Engineer: The target is a tetratricopeptide repeat protein from Clostridium: MFDNYISIGRNFMTEKNYLKALKFFKKAYECKDGKEDIDLILDLAFLYDKIAHFDLAEKMYRRVLELDDTNAIAYYGLGIIYDDDEMYEEAIEYYKKAIENDNKYEKAYFFLANAYDELGNKKEAIKNYKEVLKLNPKDLWANANLGCIYDELEDTKLAL

The starting binder is a nanobody, numbered sequentially along its chain: QVQLQESGGGLVQAGGSLRLSCAASGTIAFIDSMGWYRQAPGKEREFVATILGRRIKIYADSVKGRFTISRDNAKNTVYLQMNSLKPEDTAVYYCAVGLDDSPDPDYWGQGTQVTVSS

Predicted starting complex, target first:
């Protein structure tokens, strides 16, 4: 039962059929040992966040960290939850922990850069968008945001 | 499946304004990004603007300050207000939707023509 629910849910995840993935992952979660399967809990946390069940998603990411305090995906997920709530200082701390545990976590660098930009810290925003581009030079959004920051700095420099 | 319905294109004189809209329908619960791309004749499709997540607005440098993207989350509709239009803005504008935080869209609209005359 458990292995079947996981397999079916994972297939739906790769198809981006998140509603069906959630259905089967919830069934797996009620099976024996489901509440200790880190990968399952991560998938549930992600899906709960996407359906705006933020308190439950946060609980699940923190449960992952109780089981494995080096889990970069859980730190990143908490960063996103706090970022969406405009708690940028907290989000930044979580994104940094994601990067400490996976220094090639492209999306953590991207959202870290954006959170710094939201706080007006252009220097740290630029630095972290450049880390995204080291990992993925073709990232359209990082290139666009970096260009916009440079234009803002040029406009500020030209203003009296 | 997600279906995208664009509207608002047309012919406008340089310096004018247009407002594009794109409504998403179907299995829309997990839309993560909604945005706009454009393709001029003989050119590659290029990024214009997107809203990522709930609030993060990303603009191509060439349109920042002239174009404004906004989203009505209740209607799953994205809007592109295009001001101070230039002839080089002439293109087919495509709505694009992503189901994750990847810059590679999962669904594309059919496109709406924007023509800016001198």
């Amino acid at each position: 039962m458990f292995d079947n629910y996981i397999s079916i849910g994972r297939n739906f995840m790769t198809e981006k059929n998140y509603l069906k993935a959630l259905k089967f992952f919830k069934k797996a979660y009620e099976c024996k040992d489901g509440k200790e399967d880190i990968d399952l809990i991560l998938d549930l946390a992600f899906l709960y966040d996407k359906i705006a069940h933020f308190d439950l998603a946060e609980k699940m990411y923190r449960r992952v960290l109780e089981l494995d305090d080096t889990n970069a995906i859980a730190y990143y997920g908490l960063g996103i939850i706090y970022d969406d709530d405009e708690m940028y200082e907290e989000a930044i701390e979580y994104y940094k922990k994601a990067i400490e545990n996976d220094n090639k976590y492209e999306k953590a660098y991207f959202f870290l850069a954006n959170a710094y930009d939201e706080l007006g810290n252009k220097k740290e925003a630029i630095k972290n968008y450049k880390e995204v581009l080291k990992l993925n030079p073709k990232d359209l959004w990082a290139n666009a945001n970096l260009g916009c920051i440079y234009d803002e700095l040029e406009d500020t420099k030209l203003a009296l | 499946q997600v279906q995208l319905q664009e509207s608002g294109g047309g012919l406008v004189q340089a310096g004018g304004s247009l407002r594009l809209s794109c409504a998403a329908s179907g299995t829309i619960a997990f839309i993560d990004s909604m945005g706009w791309y454009r393709q001029a004749p003989g050119k590659e499709r290029e990024f214009v603007a997107t809203i990522l997540g709930r609030r993060i607005k990303i603009y191509a440098d060439s349109v920042k300050g002239r174009f404004t993207i906004s989203r009505d989350n209740a209607k799953n509709t994205v809007y592109l207000q295009m001001n101070s239009l230039k002839p080089e803005d002439t293109a087919v504008y495509y709505c694009a939707v992503g189901l994750d935080d990847s810059p590679d869209p999962d669904y594309w609209g059919q496109g709406t023509q924007v023509t800016v005359s001198s």

Analyst: All structures and effects on binding here are computed estimates, untested by experiment.

Engineer: What do the binder replacements p.Phe30Val and p.Asp106Thr do together?

Analyst: In CDR1, Phe30 rests against target Tyr18, Leu19, Lys50 and Ile51, while Asp106 in CDR3 forms a salt bridge with target Lys16. The mutant is predicted to be damaging, so the starting design remains the template. Val30 reaches only Tyr18 and Lys50, and Thr106 has no lasting partner. Reduced packing, the lost charge pair or both could be responsible.

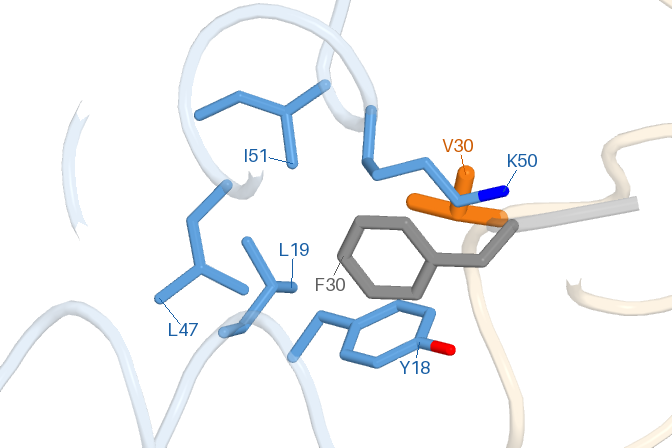
Binder p.Phe30Val, with the old side chain gray, the new one orange, and target residues including Tyr18, Leu19 and Lys50 blue. Only one of the repeated predictions is pictured each time, with dashes for its possible hydrogen bonds; a bond that most other predictions lack is treated as absent in the text.

Engineer: How about p.Arg54Gln in CDR2 with p.Leu99Val in CDR3?

Analyst: Arg54 touches target Phe54 and pairs with Asp84; Leu99 touches target Lys16 and makes a backbone hydrogen bond to Lys50. This pair is predicted to be damaging. Gln54 disengages and Val99 only grazes the surface. Removing a positive charge beside an acidic patch plausibly contributes.

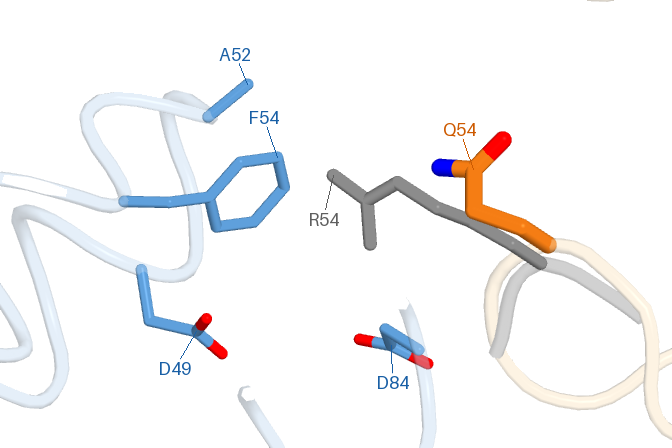
Binder p.Arg54Gln with target Asp49, Phe54 and Asp84.

Engineer: And p.Phe30Asn with p.Leu99Tyr?

Analyst: Both original residues make backbone hydrogen bonds to target Lys50, besides their packing. Replacing them is predicted to be severely damaging. Both bonds disappear, leaving Asn30 against Lys50 alone and Tyr99 against Lys16. The new side chains may shift the loops enough to spoil backbone contacts.

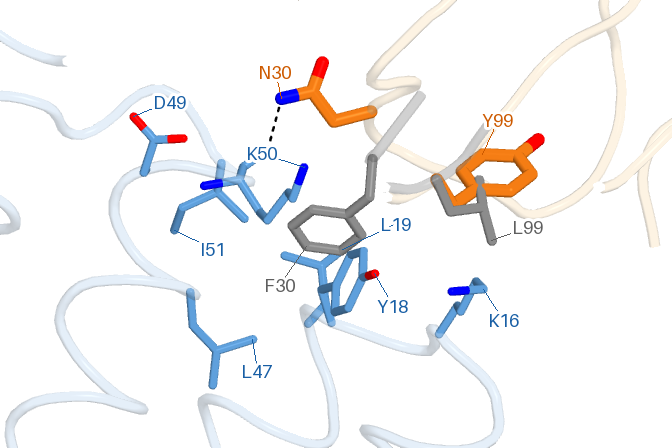
Binder p.Phe30Asn and p.Leu99Tyr with target Lys16, Tyr18 and Lys50.

Engineer: What happens with p.Leu52Ile in CDR2 and p.Pro103Asp in CDR3?

Analyst: Leu52 sits on the target's aromatic cluster of Phe110, Phe111 and Trp141, and Pro103 also meets Trp141. The mutant is predicted to be tolerated, with no real change, and is not carried forward. Ile52 keeps Phe111 and Trp141. Asp103 hydrogen-bonds to the backbone of target Leu140 but approaches Asp139, so repulsion may offset the new bond.

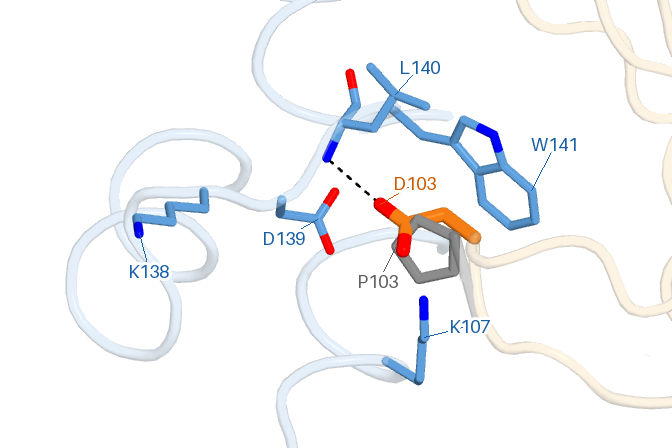
Binder p.Pro103Asp with target Asp139, Leu140 and Trp141.

Engineer: Suppose p.Leu52Ile comes with p.Asp100Phe in CDR3.

Analyst: In the template, Leu52 contacts the aromatic cluster and Asp100 forms a salt bridge with target Lys16. A severely damaging effect is predicted. The binder cannot be placed reliably, so there are no new contacts to interpret. Since Ile52 is tolerated in the previous pairing, suspicion falls on Phe100.

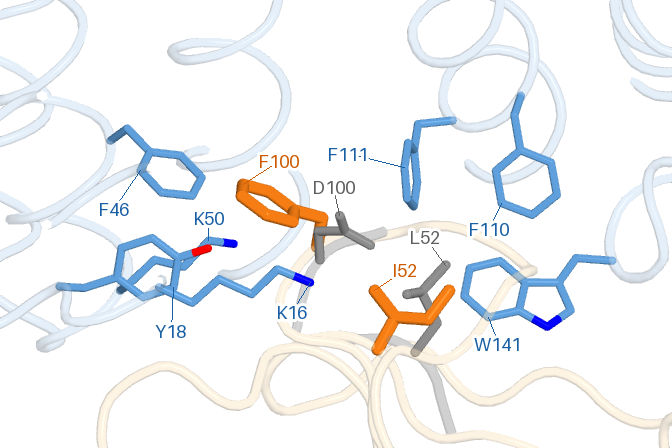
Binder p.Leu52Ile and p.Asp100Phe with target Lys16, Phe46, Phe111 and Trp141.

Engineer: What about p.Ile58Val in CDR2 with p.Asp100Tyr?

Analyst: Ile58 lies against target Trp141 and Asn145, and Asp100 pairs with target Lys16. This too is predicted to be severely damaging, and no trustworthy binding arrangement emerges. The shared feature is an aromatic ring replacing the acid at binder position 100, which suggests a poor fit there.

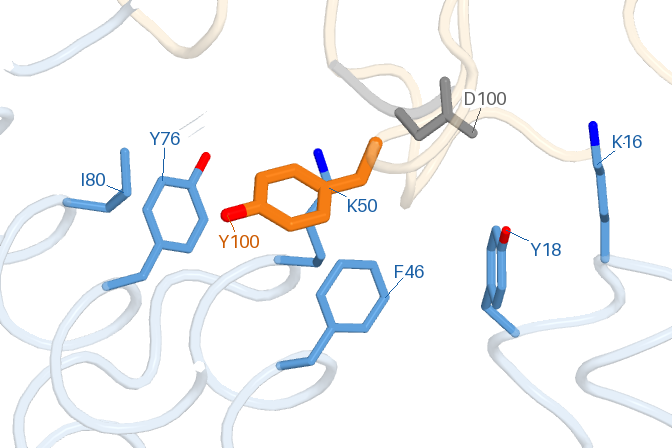
Binder p.Asp100Tyr with target Lys16, Tyr18, Phe46 and Lys50.

Engineer: And p.Leu52Val with p.Leu99Arg?

Analyst: Leu52 engages the aromatic cluster, and Leu99 contacts target Lys16 and Lys50. The combination is predicted to be severely damaging. The modeled complex is too uncertain for contacts to explain why, although valine offers less packing surface and arginine could be repelled by those lysines.

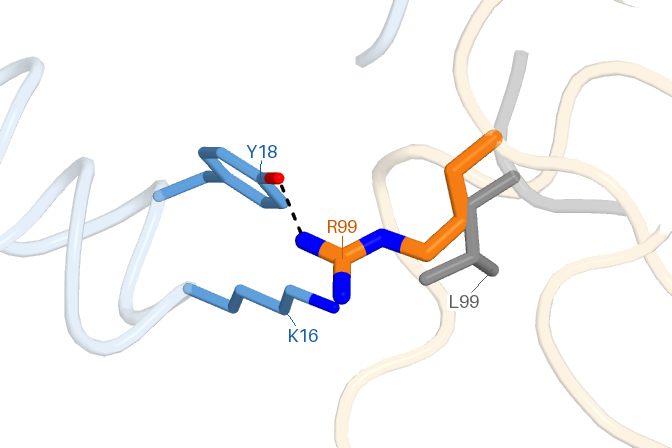
Binder p.Leu99Arg with target Lys16 and Tyr18.

Engineer: How do p.Asp101Phe and p.Pro103Asn fare in CDR3?

Analyst: Asp101 hydrogen-bonds to target Tyr76 and Lys107, and Pro103 leans on target Trp141. This mutant is predicted to be advantageous and becomes the template. Phe101 keeps the backbone bond to Lys107 and meets target Phe111, while Asn103 bonds to target Asp139 and the Leu140 backbone. Aromatic packing and a neutral hydrogen-bond donor beside an acid may both help. Elsewhere, binder Phe30 loses much of its packing but gains a backbone-to-backbone bond with target Lys50.

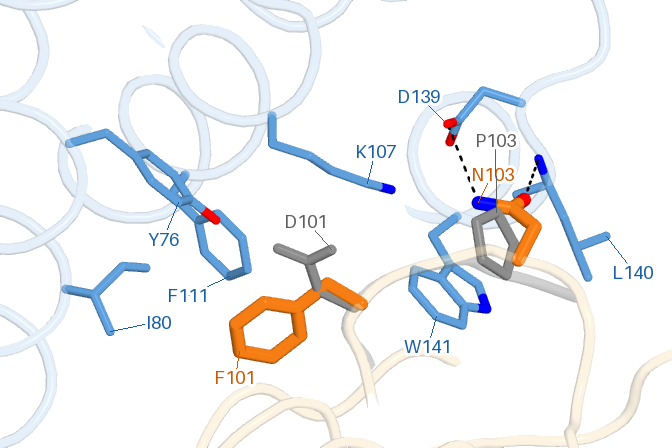
Binder p.Asp101Phe and p.Pro103Asn with target Lys107, Phe111, Asp139 and Leu140.

Engineer: On that template, what do p.Leu52Ile and p.Gly53Arg do in CDR2?

Analyst: Leu52 now touches target Phe110 and Trp141, while Gly53 has no stable partner. The pair is predicted to be advantageous, and both join the template. Ile52 spans the whole aromatic cluster, and Arg53 forms salt bridges with target Asp49 and Asp84. Reaching two acids probably outweighs its closeness to target Lys50, though improved packing may share the credit.

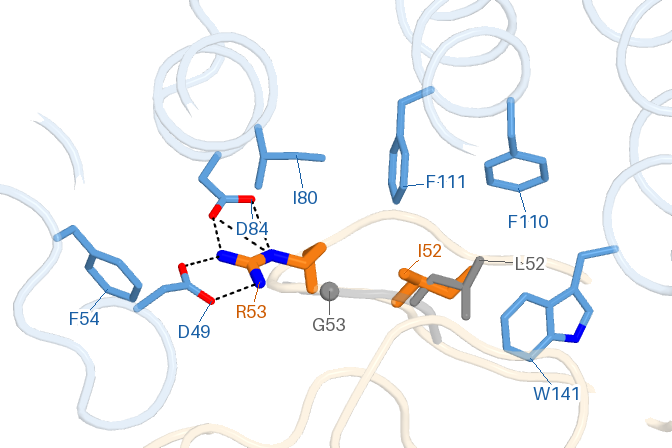
Binder p.Leu52Ile and p.Gly53Arg with target Asp49, Asp84, Phe110, Phe111 and Trp141.

Engineer: What follows from p.Arg53Glu with p.Phe101Tyr?

Analyst: Arg53 bridges those two acids, and Phe101 now contacts target Lys107 and the entire cluster. The replacements are predicted to be severely damaging. Glu53 pairs with target Lys50 but faces the like charge of Asp49, and Tyr101 loses target Phe110. Charge reversal seems the likelier cause, though it is not isolated.

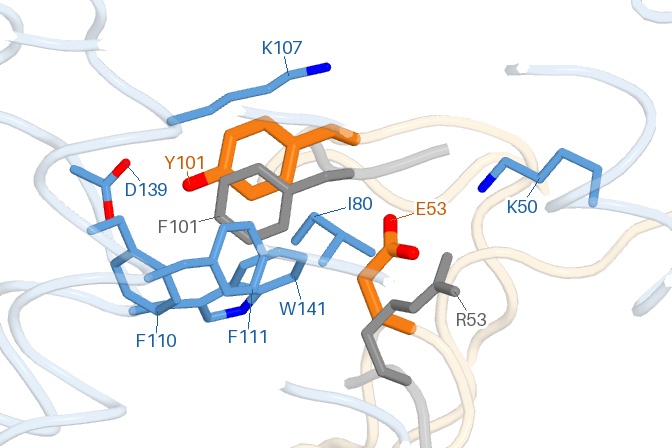
Binder p.Arg53Glu and p.Phe101Tyr with target Lys50, Lys107, Phe110 and Phe111.

Engineer: Consider p.Ile52Leu with p.Ile56Tyr, both in CDR2.

Analyst: Ile52 covers the cluster, and Ile56 touches target Phe111 and Asn114. The predicted effect is damaging. Leu52 keeps the same partners, and Tyr56 even adds a hydrogen bond to target Asp83, so local contacts do not explain it. Binder Arg53 and Arg54 both lose packing against target Asp84, hinting that the loop is displaced.

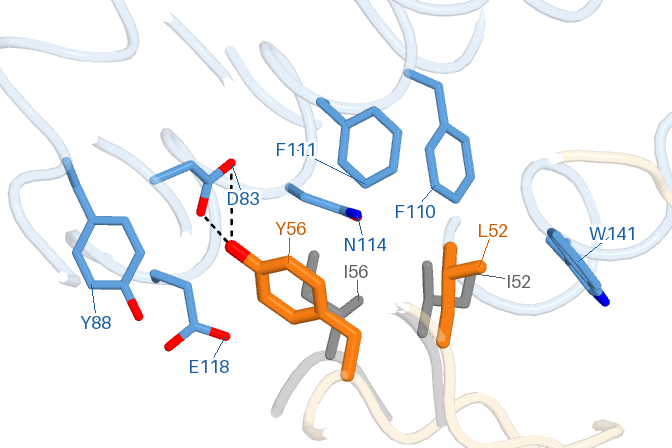
Binder p.Ile56Tyr and p.Ile52Leu with target Asp83, Phe111, Asn114 and Trp141.

Engineer: How does p.Phe30His with p.Ile58Phe fare?

Analyst: Phe30 shares a backbone-to-backbone bond with target Lys50, and Ile58 meets target Trp141 and Asn145. The mutant is predicted to be severely damaging. His30 still bonds to the Lys50 backbone, while Phe58 leaves Trp141 for target Phe110 and Asn114. The larger side chain at 58 may fit poorly, but His30 could also contribute.

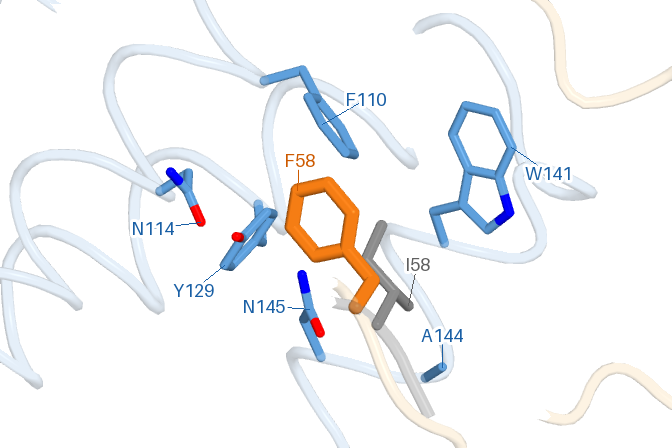
Binder p.Ile58Phe with target Phe110, Asn114, Trp141 and Asn145.

Engineer: What about p.Arg53Tyr with p.Lys57Thr, both in CDR2?

Analyst: Arg53 pairs with target Asp49 and Asp84, whereas Lys57 only brushes target Asn145. This mutant is predicted to be damaging. Tyr53 still lies against both acids and hydrogen-bonds to Asp49, while Thr57 makes no persistent contact. A neutral ring probably cannot make up for the lost salt bridges, and binder Arg54 also loses its bridge to target Asp85.

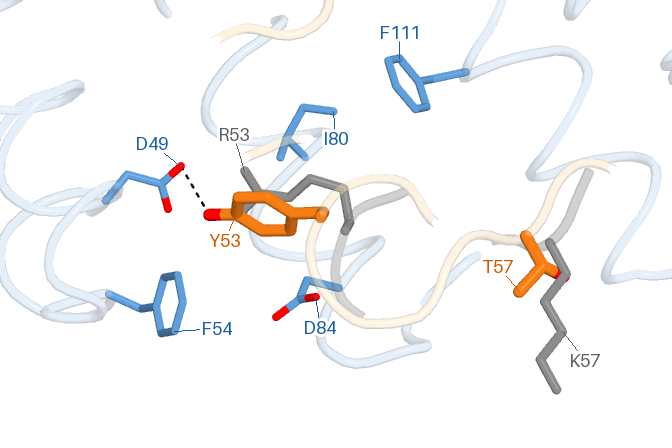
Binder p.Arg53Tyr and p.Lys57Thr with target Asp49, Ile80 and Asp84.

Engineer: And p.Arg53Gly with p.Asn103Glu?

Analyst: Arg53 holds the acidic patch, and Asn103 bonds to the backbone of target Leu140. Together the replacements are predicted to be severely damaging. Gly53 gives up the salt bridges, and Glu103 bonds to the backbone of target Leu140 and Trp141 but sits near Asp139. Lost attraction and added repulsion may combine, and binder Phe101 also slips off target Phe110 and Trp141.

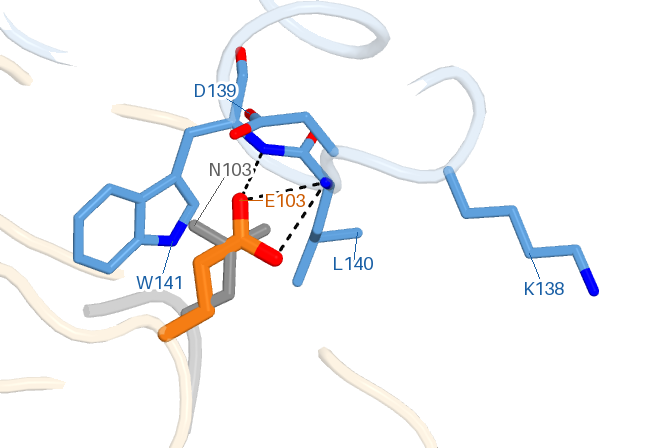
Binder p.Asn103Glu with target Asp139, Leu140 and Trp141.

Engineer: What do p.Ala29Ser in CDR1, p.Ile58Val and p.Asp100Glu do together?

Analyst: Ala29 touches target Tyr18, Ile58 meets target Trp141 and Asn145, and Asp100 now only skims target Lys16 and Lys50. The mutant is predicted to be advantageous and becomes the template. Ser29 and Val58 keep the same partners, while Glu100 hydrogen-bonds to Tyr18 and lies against target Phe46. The longer acid's reach is a plausible reason, though no replacement is isolated.

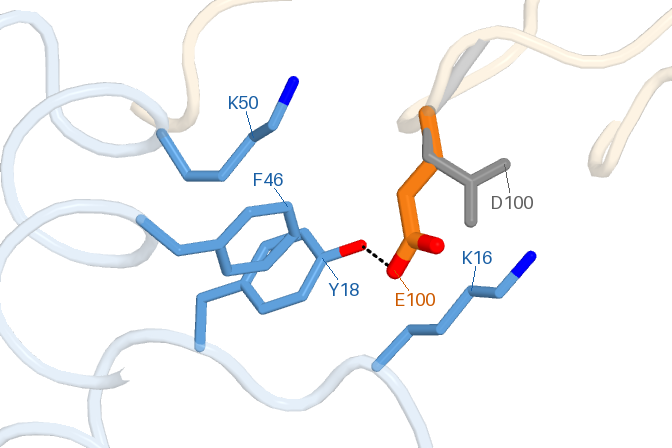
Binder p.Asp100Glu with target Lys16, Tyr18, Phe46 and Lys50.

Engineer: Which design is best overall?

Analyst: The one carrying p.Ala29Ser, p.Leu52Ile, p.Gly53Arg, p.Ile58Val, p.Asp100Glu, p.Asp101Phe and p.Pro103Asn is predicted to be strongly advantageous over the start, with a confidently modeled interface: QVQLQESGGGLVQAGGSLRLSCAASGTISFIDSMGWYRQAPGKEREFVATIIRRRIKVYADSVKGRFTISRDNAKNTVYLQMNSLKPEDTAVYYCAVGLEFSNDPDYWGQGTQVTVSS

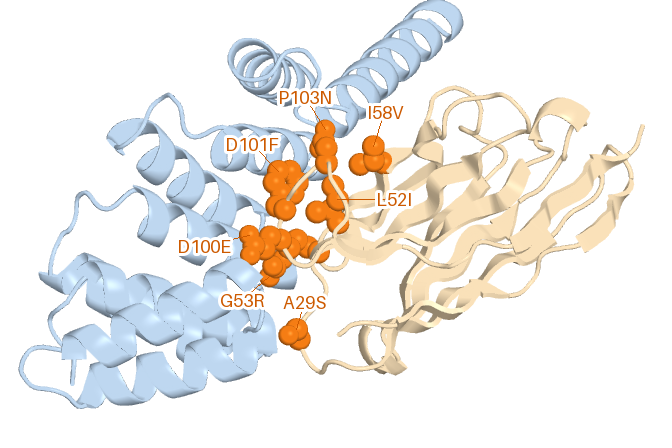
The whole final complex, with the target pale blue, the binder pale orange and side chains that differ from the start as orange spheres.

Engineer: What does this target want from a binder?

Analyst: The predictions favor hydrophobic cover for target Phe110, Phe111 and Trp141, supplied by binder Phe101 and aliphatic residues at 52, 56 and 58. They favor arginines at binder 53 and 54 facing target Asp49, Asp84 and Asp85, a long acid at binder 100 reaching target Tyr18, and a neutral polar side chain at binder 103 to hydrogen-bond with the target's Leu140 backbone. Binder Phe30 and Leu99 appear worth keeping for their backbone bonds to target Lys50.

Because the replacements come in groups, the warnings are inferences. On the binder, the predictions discourage aromatic rings at 56, 58 and 100, loss of positive charge at 53 or 54, and arginine at 99. An acid at 103, beside target Asp139, shows no predicted benefit.